Student: The target is a DUF3293 domain-containing protein from Actinomycetospora.

Target sequence: MPDPSGPPPRDERLAGYRRAQVVFTRPDGGRLTVRPAARPGPYPCGASPVHVLTAHNPGPERPGDAENRRRQRALEADLAAAGLTVVRAVASAPDGTHAEESAAVVGWDDAAALALARRHGQDALFRWSAEAWEVVPCDGGPPLRSGWTVERG

Starting minibinder sequence: SVDRIFREIRSYSTVADVRRAFDEYVRLNSSSKVLSSDDGNFRGILSRFDKAAAAGDLAKAKFANKKLALYHGLMAD

In silico complex, binder last:
């Protein structure tokens, strides 16, 4: 029998993304929390999409915190080298558990964002636009789309 | 809106006009903690803008101005 304690399969890992919230920290310490929902919510960036990427826990791997931090700094360096302003964020379960440092960028090319997420071994990235909140699989599978809510605090 | 600001930025033909628009945007949003000298992202955007403007690089100055509007749009209260 397969060992049930092994890492979750791909579709289960993507389902986790679909339930996740993303919290952006504003410079004043306030928070902007985006959660998936049935209906579209407000969107602040016009026709430009937001991409949220992480380098934590590539695929089924669960490295220690120090390695995840090093991976995330490398991702941020890649984004900065591309000339992007990096907004730090945290992706987590709705209750705040399973938190992963993330990087958000605005107005970036979709193919470039996917290529970078693949290079960092990720199953998916988040794409936020006026039309949808999306989990975009890095393997070319269809985006998992929803509406969203925004909470400011 | 960000889309309106992008249309205005596209219309400018000189670095001086883009500088004026950048400075006015900052002044009009001066109550925002996002567009503060204490914020590293704002300082980075300002530094890139200043470099482009000093070089007379209209396209890079416009790009930095657009990034300002997007960053403020995402982060503002």
């Amino acid at each position: 029998m397969p060992d049930p304690s092994g890492p979750p399969p791909r579709d289960e890992r993507l389902a986790g993304y679909r339930r996740a919230q993303v919290v952006f920290t504003r410079p004043d310490g306030g928070r902007l929390t985006v959660r998936p929902a049935a209906r579209p919510g407000p969107y602040p960036c016009g026709a430009s999409p937001v991409h949220v990427l992480t380098a934590h826990n590539p695929g089924p791997e669960r490295p220690g915190d120090a390695e995840n931090r090093r991976r995330q700094r490398a991702l941020e360096a890649d984004l900065a080298a591309a000339g992007l302003t990096v907004v730090r964020a945290v992706a987590s379960a709705p209750d705040g558990t399973h938190a992963e440092e993330s990087a958000a960028v605005v107005g970036w090319d979709d193919a470039a964002a996917l290529a970078l997420a693949r290079r960092h071994g990720q199953d998916a990235l988040f794409r936020w636009s006026a039309e949808a909140w999306e989990v975009v699989p890095c393997d070319g599978g269809p985006p998992l789309r929803s509406g969203w809510t925004v909470e400011r605090g | 809106s960000v889309d309106r600001i992008f249309r205005e930025i596209r219309s400018y033909s000189t670095v001086a006009d883009v500088r004026r628009a950048f400075d006015e945007y900052v002044r009009l949003n001066s109550s925002s903690k996002v567009l503060s000298s204490d914020d590293g992202n704002f300082r980075g955007i300002l530094s890139r803008f200043d470099k482009a403007a000093a070089a007379g690089d209209l396209a890079k100055a416009k790009f930095a101005n657009k990034k300002l509007a997007l960053y403020h749009g995402l982060m503002a209260d």

Tutor: Every structure here, and every gain, loss or tie, is a computed estimate rather than a measurement.

Student: What does I45V/L70I, in the binder's third and fourth helices, do?

Tutor: By the model, this design is far less likely to bind. At the start, binder L70 rests against target S48 and V106, while binder I45 grazes target T85. Both replacements stay hydrophobic, but valine is shorter and isoleucine branches closer to the backbone than leucine, which may spoil the fit. The variant has no reliable placement, and neither substitution can be blamed alone. The starting sequence remains the working design.

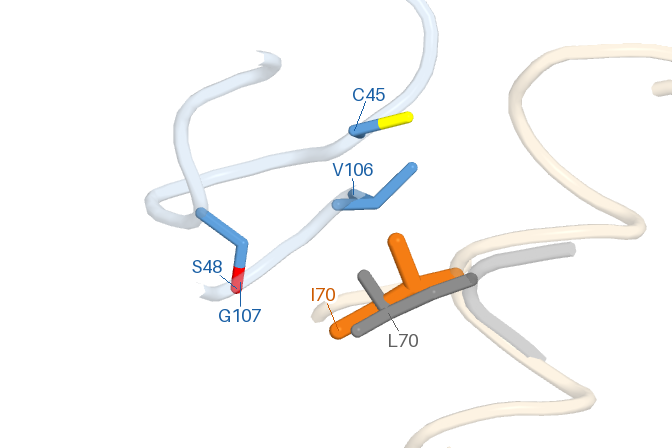
L70I is overlaid on the earlier pose, with the old side chain gray, the new one orange, and target C45, S48, V106 and G107 blue. The close-ups each come from a single predicted structure, whose polar contacts are dashed; some don't hold up in repeat predictions, and the text doesn't count them.

Student: What about D3N/K67R, in the first and fourth helices?

Tutor: The predicted chance of binding is about the same, so the working design stays. Binder N3 keeps the hydrogen bond that D3 makes to the backbone of target A47, though it loses the packing against target G46. Binder K67 only brushes target L84 and T85, whereas R67 hydrogen-bonds to the backbone of target V106. These changes may be minor, or they may cancel.

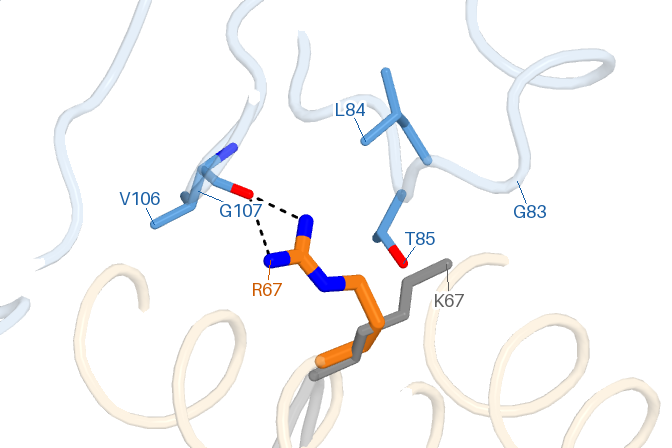
K67R is shown with target L84, T85, V106 and G107.

Student: And N41V/M75K, in the third and fourth helices?

Tutor: Binding becomes much less likely in the model. Binder N41 lies against target T85 and hydrogen-bonds to the backbone of V86, a bond valine's side chain cannot make. Binder M75 nestles among target R26, P27 and V87, where lysine would bring a positive charge beside an arginine. Either could hurt, but there is no trustworthy new structure to inspect.

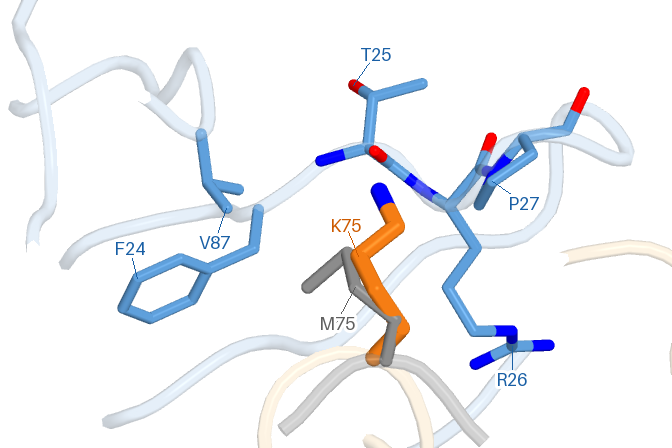
M75K is superimposed on the earlier pose, beside target R26, P27 and V87.

Student: How does L70F fare by itself?

Tutor: The model rates it far less likely to bind. Leucine's fit against target S48 and V106 gives way to an uncertain placement of the whole binder. Phenylalanine is also hydrophobic, so the likely difficulty is its larger, rigid ring.

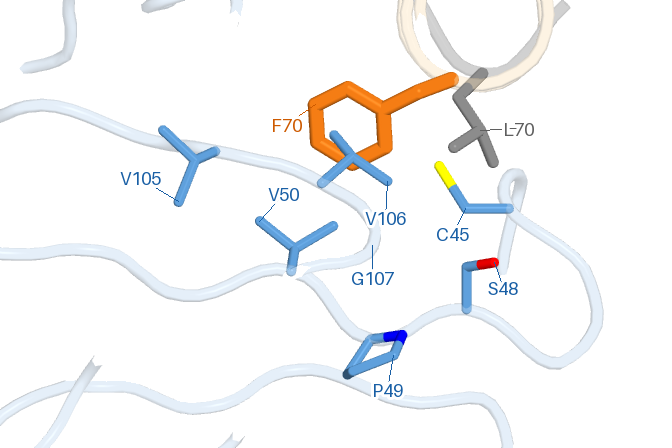
L70F is laid onto the earlier pose among target C45, S48, V50 and V106.

Student: What happens with F6M, in the first helix, together with L70Y?

Tutor: F6M/L70Y is predicted to be much less likely to bind. Binder F6 has only a glancing contact with target S48, while L70 sits firmly against S48 and V106. No dependable complex emerges for the variant. Tyrosine plausibly crowds the site as phenylalanine seems to, although F6M may contribute.

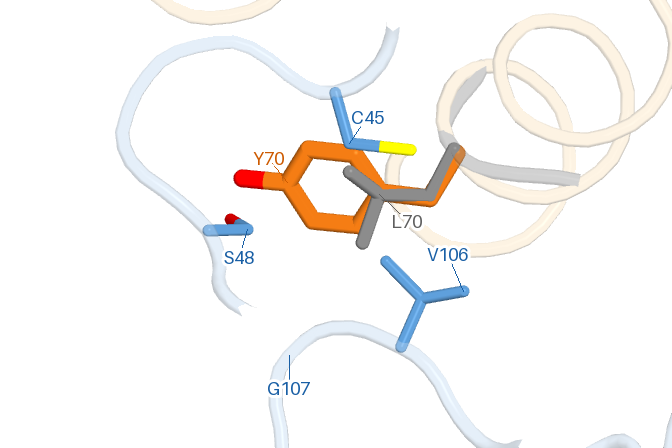
L70Y is overlaid on the earlier pose near target C45, S48 and V106.

Student: What does D39E do, in a binder loop?

Tutor: It sharply lowers the modelled likelihood of binding. Binder D39 leans on target P27, and with glutamate the model cannot settle on an arrangement. The charge is unchanged and the side chain is one carbon longer, which suggests that this position has little tolerance for extra reach.

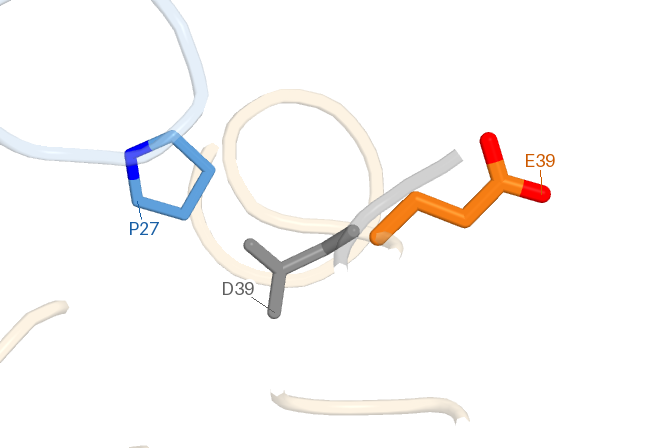
D39E is superimposed on the earlier pose next to target P27.

Student: How about F6N/Y71M, in the first and fourth helices?

Tutor: That pair is far less likely to bind, according to the model. Binder Y71 covers target T85 and V87, and flexible methionine may be a poor substitute for its broad ring. F6N puts a polar group where phenylalanine skims target S48. The variant's position is unresolved, and the two effects cannot be separated.

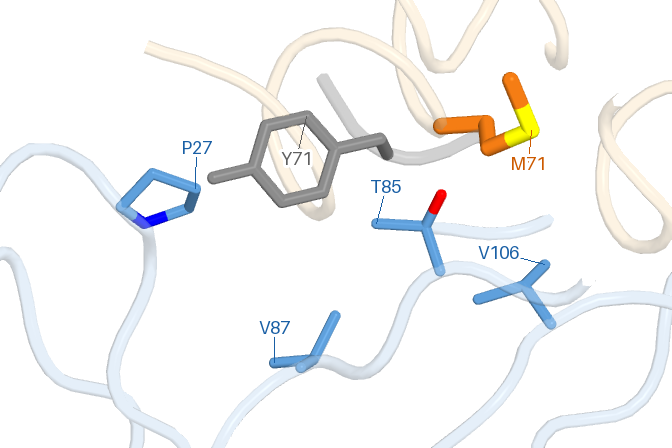
Y71M appears with target P27, T85, V87 and V106.

Student: And L70N on its own?

Tutor: The computed chance of binding drops steeply. Asparagine is close to leucine in size but polar, so it probably cannot replace the hydrophobic contact with target V106, and no convincing complex is predicted. Together with L70F, this suggests that both shape and hydrophobicity matter here.

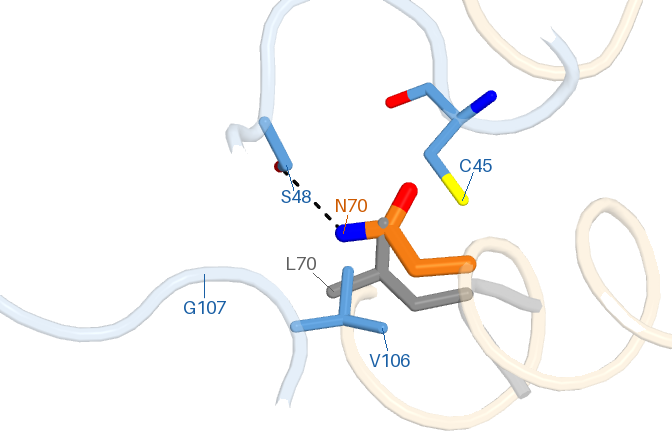
L70N is drawn with target C45, S48, V106 and G107.

Student: What about L74Y, a turn further along the fourth helix?

Tutor: The model finds this design much less likely to bind. Binder L74 presses against target C45, whereas the tyrosine variant cannot be placed with confidence. A bulky ring tipped with a hydroxyl may not suit a spot that accommodates leucine. The working design is still the starting sequence.

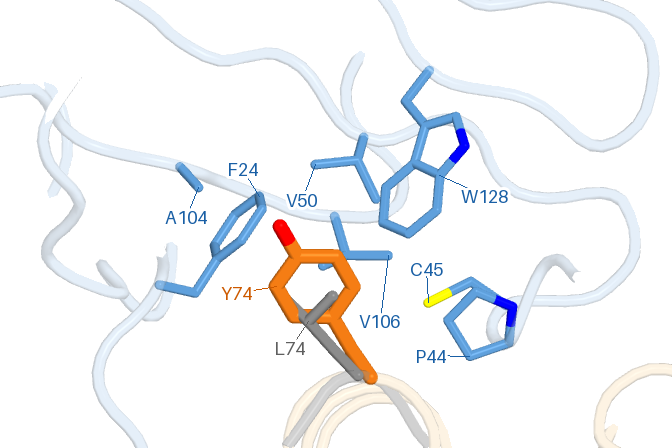
L74Y is laid onto the earlier pose among target F24, C45, V50, V106 and W128.

Student: What comes of F6V/D39N?

Tutor: This design is far more likely to bind, by the model, and becomes the working design. Binder V6 has no consistent target contact, where F6 brushes target S48. Binder N39 rests on target P27 just as D39 does, so the contacts do not explain the gain. Asparagine keeps aspartate's length while removing a negative charge, perhaps helpful with target D28 next to P27. That fits D39E, which is longer and still charged, but F6V could also be responsible.

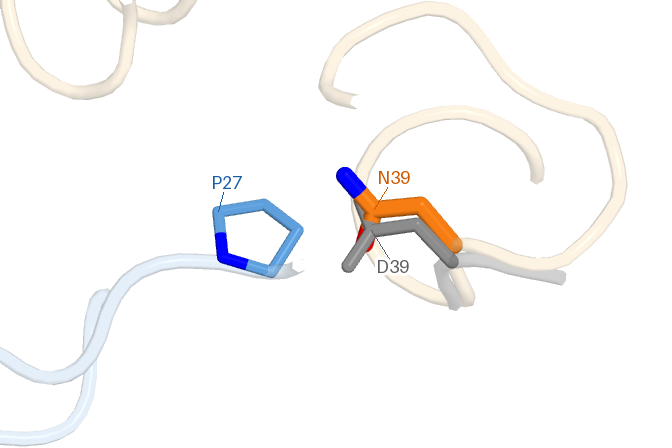
D39N is shown beside target P27.

Student: What does G73A do, in the fourth helix?

Tutor: It makes binding more likely in the model, and joins F6V/D39N in the working design. Binder G73 lightly touches target P44, and alanine grazes both P44 and C45. Elsewhere, binder R48 loses a hydrogen bond to the backbone of target A80. With so little added contact, the benefit may come from alanine's stronger preference for a helix.

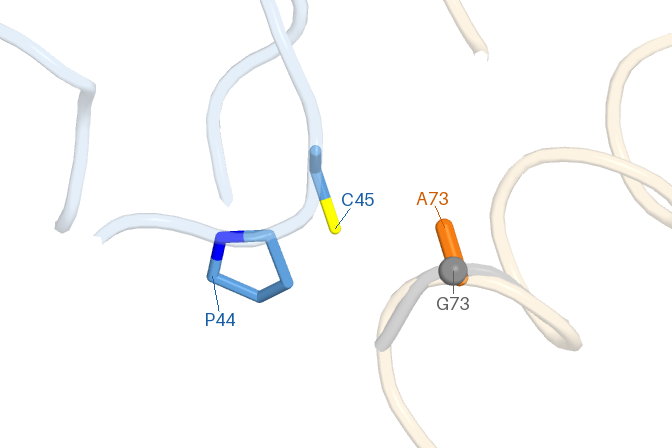
G73A appears with target P44 and C45.

Student: And V2Y/K33Y, in the first helix and a loop?

Tutor: The predicted likelihood of binding falls a long way, so neither is kept. Binder K33 only skims target P27 and D28, while Y33 lies against both and hydrogen-bonds to target R26. However, binder V2 packs against target C45, and Y2 merely brushes P44. Binder L70 gains contact with target C45, but binder V34 leaves target P27, and the backbone of binder A76 loses its hydrogen bond to target R152. The local gains seem to come at the expense of the wider fit.

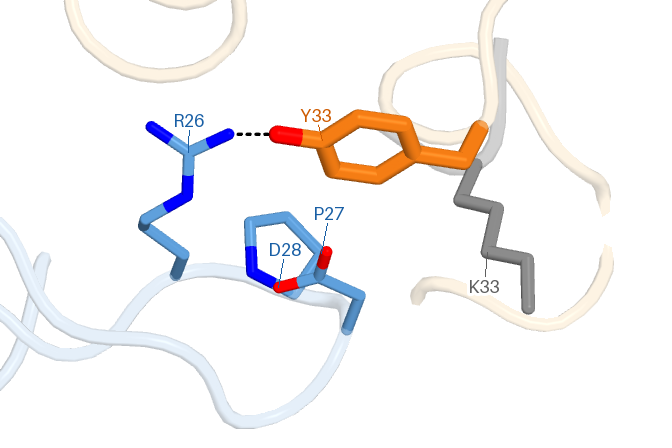
K33Y is drawn with target R26, P27 and D28.

Student: How does K33I do alone?

Tutor: It leaves the binder far less likely to bind, as modelled, and is set aside. Lysine's light touch on target P27 and D28 disappears, with no stable contact replacing it. Binder V34 also loses target P27, binder L74 loses target C45, and binder A76 loses its bond to target R152. Perhaps isoleucine reshapes the loop, or lysine's charge is useful near target D28.

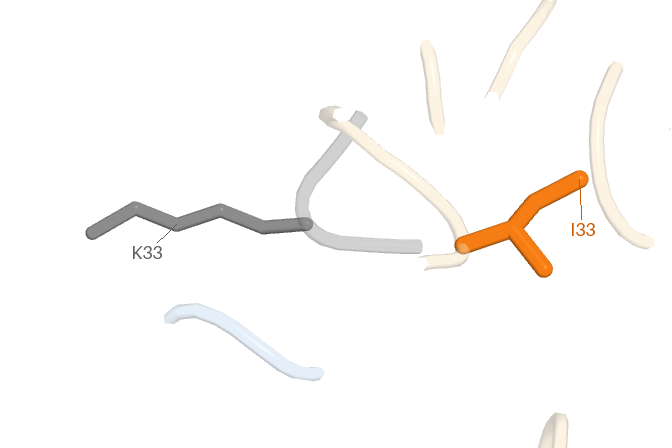
K33I is shown with the old binder laid onto the new pose.

Student: What about K67Q, in the fourth helix?

Tutor: The model judges it more likely to bind, and it enters the working design. Just before this substitution, binder K67 hydrogen-bonds to the backbone of target V106 and G107. Glutamine keeps the V106 bond, bonds to both backbone and side chain of target T85, and packs against target L84. Its neutral amide can donate and accept hydrogen bonds, which may suit this stretch of the target.

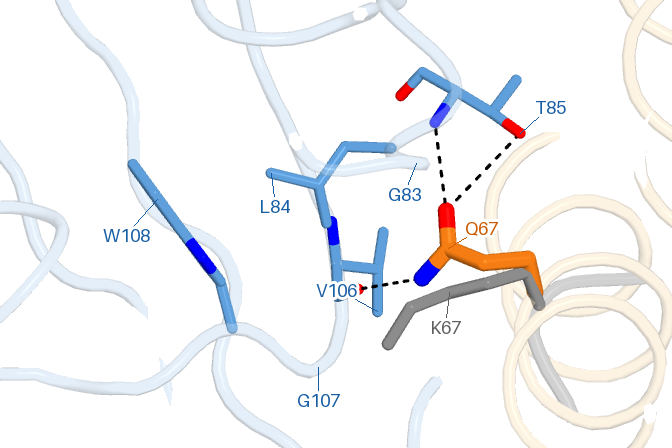
K67Q appears among target L84, T85, V106 and G107.

Student: What is the effect of V2M?

Tutor: Binding is about as likely as before in the model, so V2 stays. Both side chains rest on target C45, and methionine's extra length apparently adds little. Binder D77 is no longer close to the like charge of target D28, but that brings no clear overall benefit.

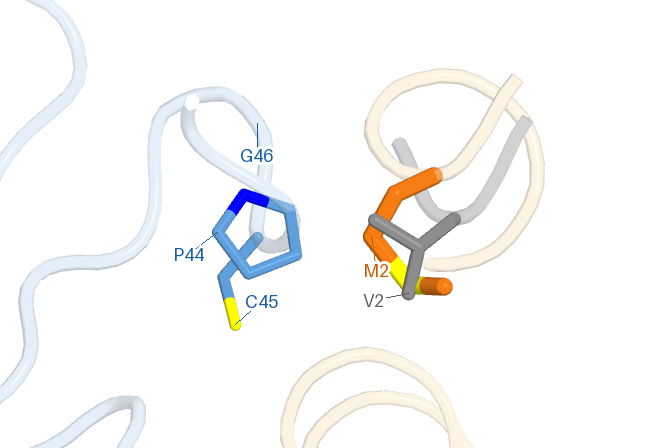
V2M is shown with target P44, C45 and G46.

Student: And V34A/A76G, both in binder loops?

Tutor: The modelled chance of binding hardly moves, and the working design is unchanged. At binder position 34, firm contact with target P27 dwindles to a graze. Binder A76 brushes target R152, while G76 brushes target R26. Binder K33 gains packing against target D28, and binder D77 loses its salt bridge with target R26. These loops seem able to trade some contacts for others.

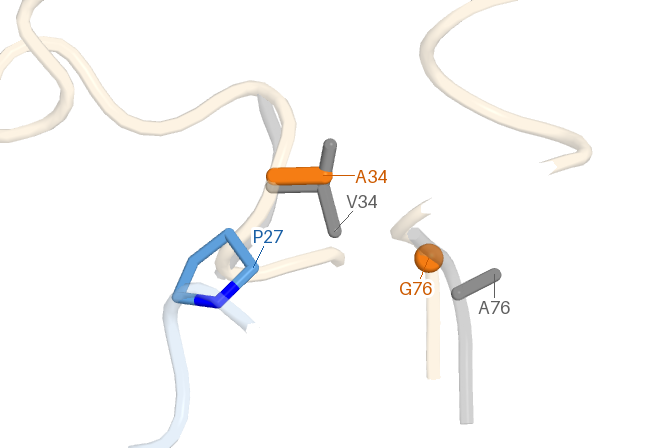
V34A/A76G is drawn with target P27.

Student: What does Q67I do?

Tutor: By the model, it is about equally likely to bind, so Q67 is retained. Isoleucine gives up glutamine's hydrogen bonds to target T85 and V106 and its contact with L84, and packs against V106 instead. Binder K66 gains a hydrogen bond to the backbone of target G107. Glutamine's bonds therefore look replaceable, and its advantage over lysine may partly reflect the loss of a positive charge.

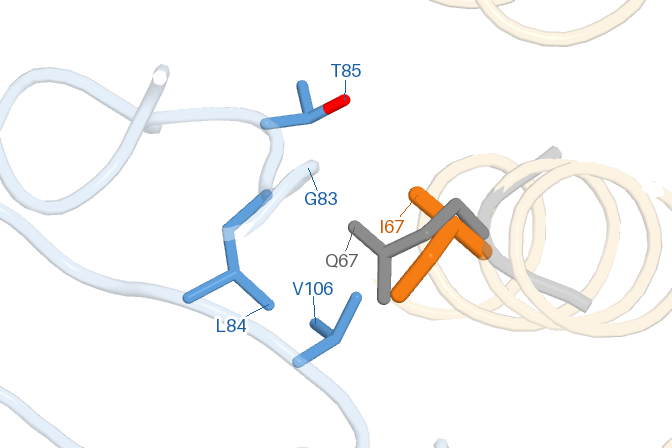
Q67I appears with target G83, L84, T85 and V106.

Student: Which design comes out best overall?

Tutor: The one carrying F6V/D39N/K67Q/G73A. It is predicted to be far more likely to bind than the start, and the model is confident about its interface.

Its sequence is: SVDRIVREIRSYSTVADVRRAFDEYVRLNSSSKVLSSDNGNFRGILSRFDKAAAAGDLAKAKFANKQLALYHALMAD

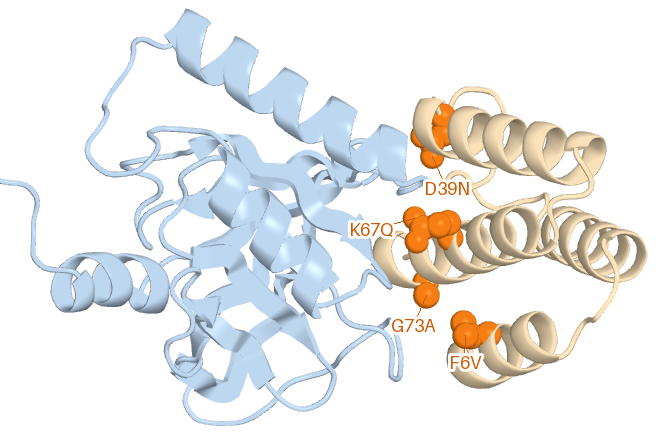
The whole complex shows the target in pale blue and the binder in pale orange, with side chains that differ from the start as orange spheres.

Student: So what does this target want from a binder?

Tutor: The predictions favor a closely fitted hydrophobic face on the binder's fourth helix: L70 against target S48 and V106, Y71 against T85 and V87, L74 against C45 and V106, and M75 against R26, P27 and V87. The evidence is clearest for the two leucines, since Y71 and M75 change only in paired substitutions. On the same helix, alanine is favored over glycine at 73, and uncharged glutamine or isoleucine suits 67.

Around that face, binder D3, N41 and R48 hydrogen-bond to the target backbone at A47, V86 and G83, respectively, which suggests keeping them polar. Binder N39 against target P27 is favored in combination with V6, and either valine or methionine at binder position 2 suits target C45.

In the binder, the predictions argue against aromatic rings at 70 or 74, asparagine at 70, glutamate at 39 and isoleucine at 33, where lysine is the safer choice. They favor preserving the fit of the whole interface over adding contacts at one spot.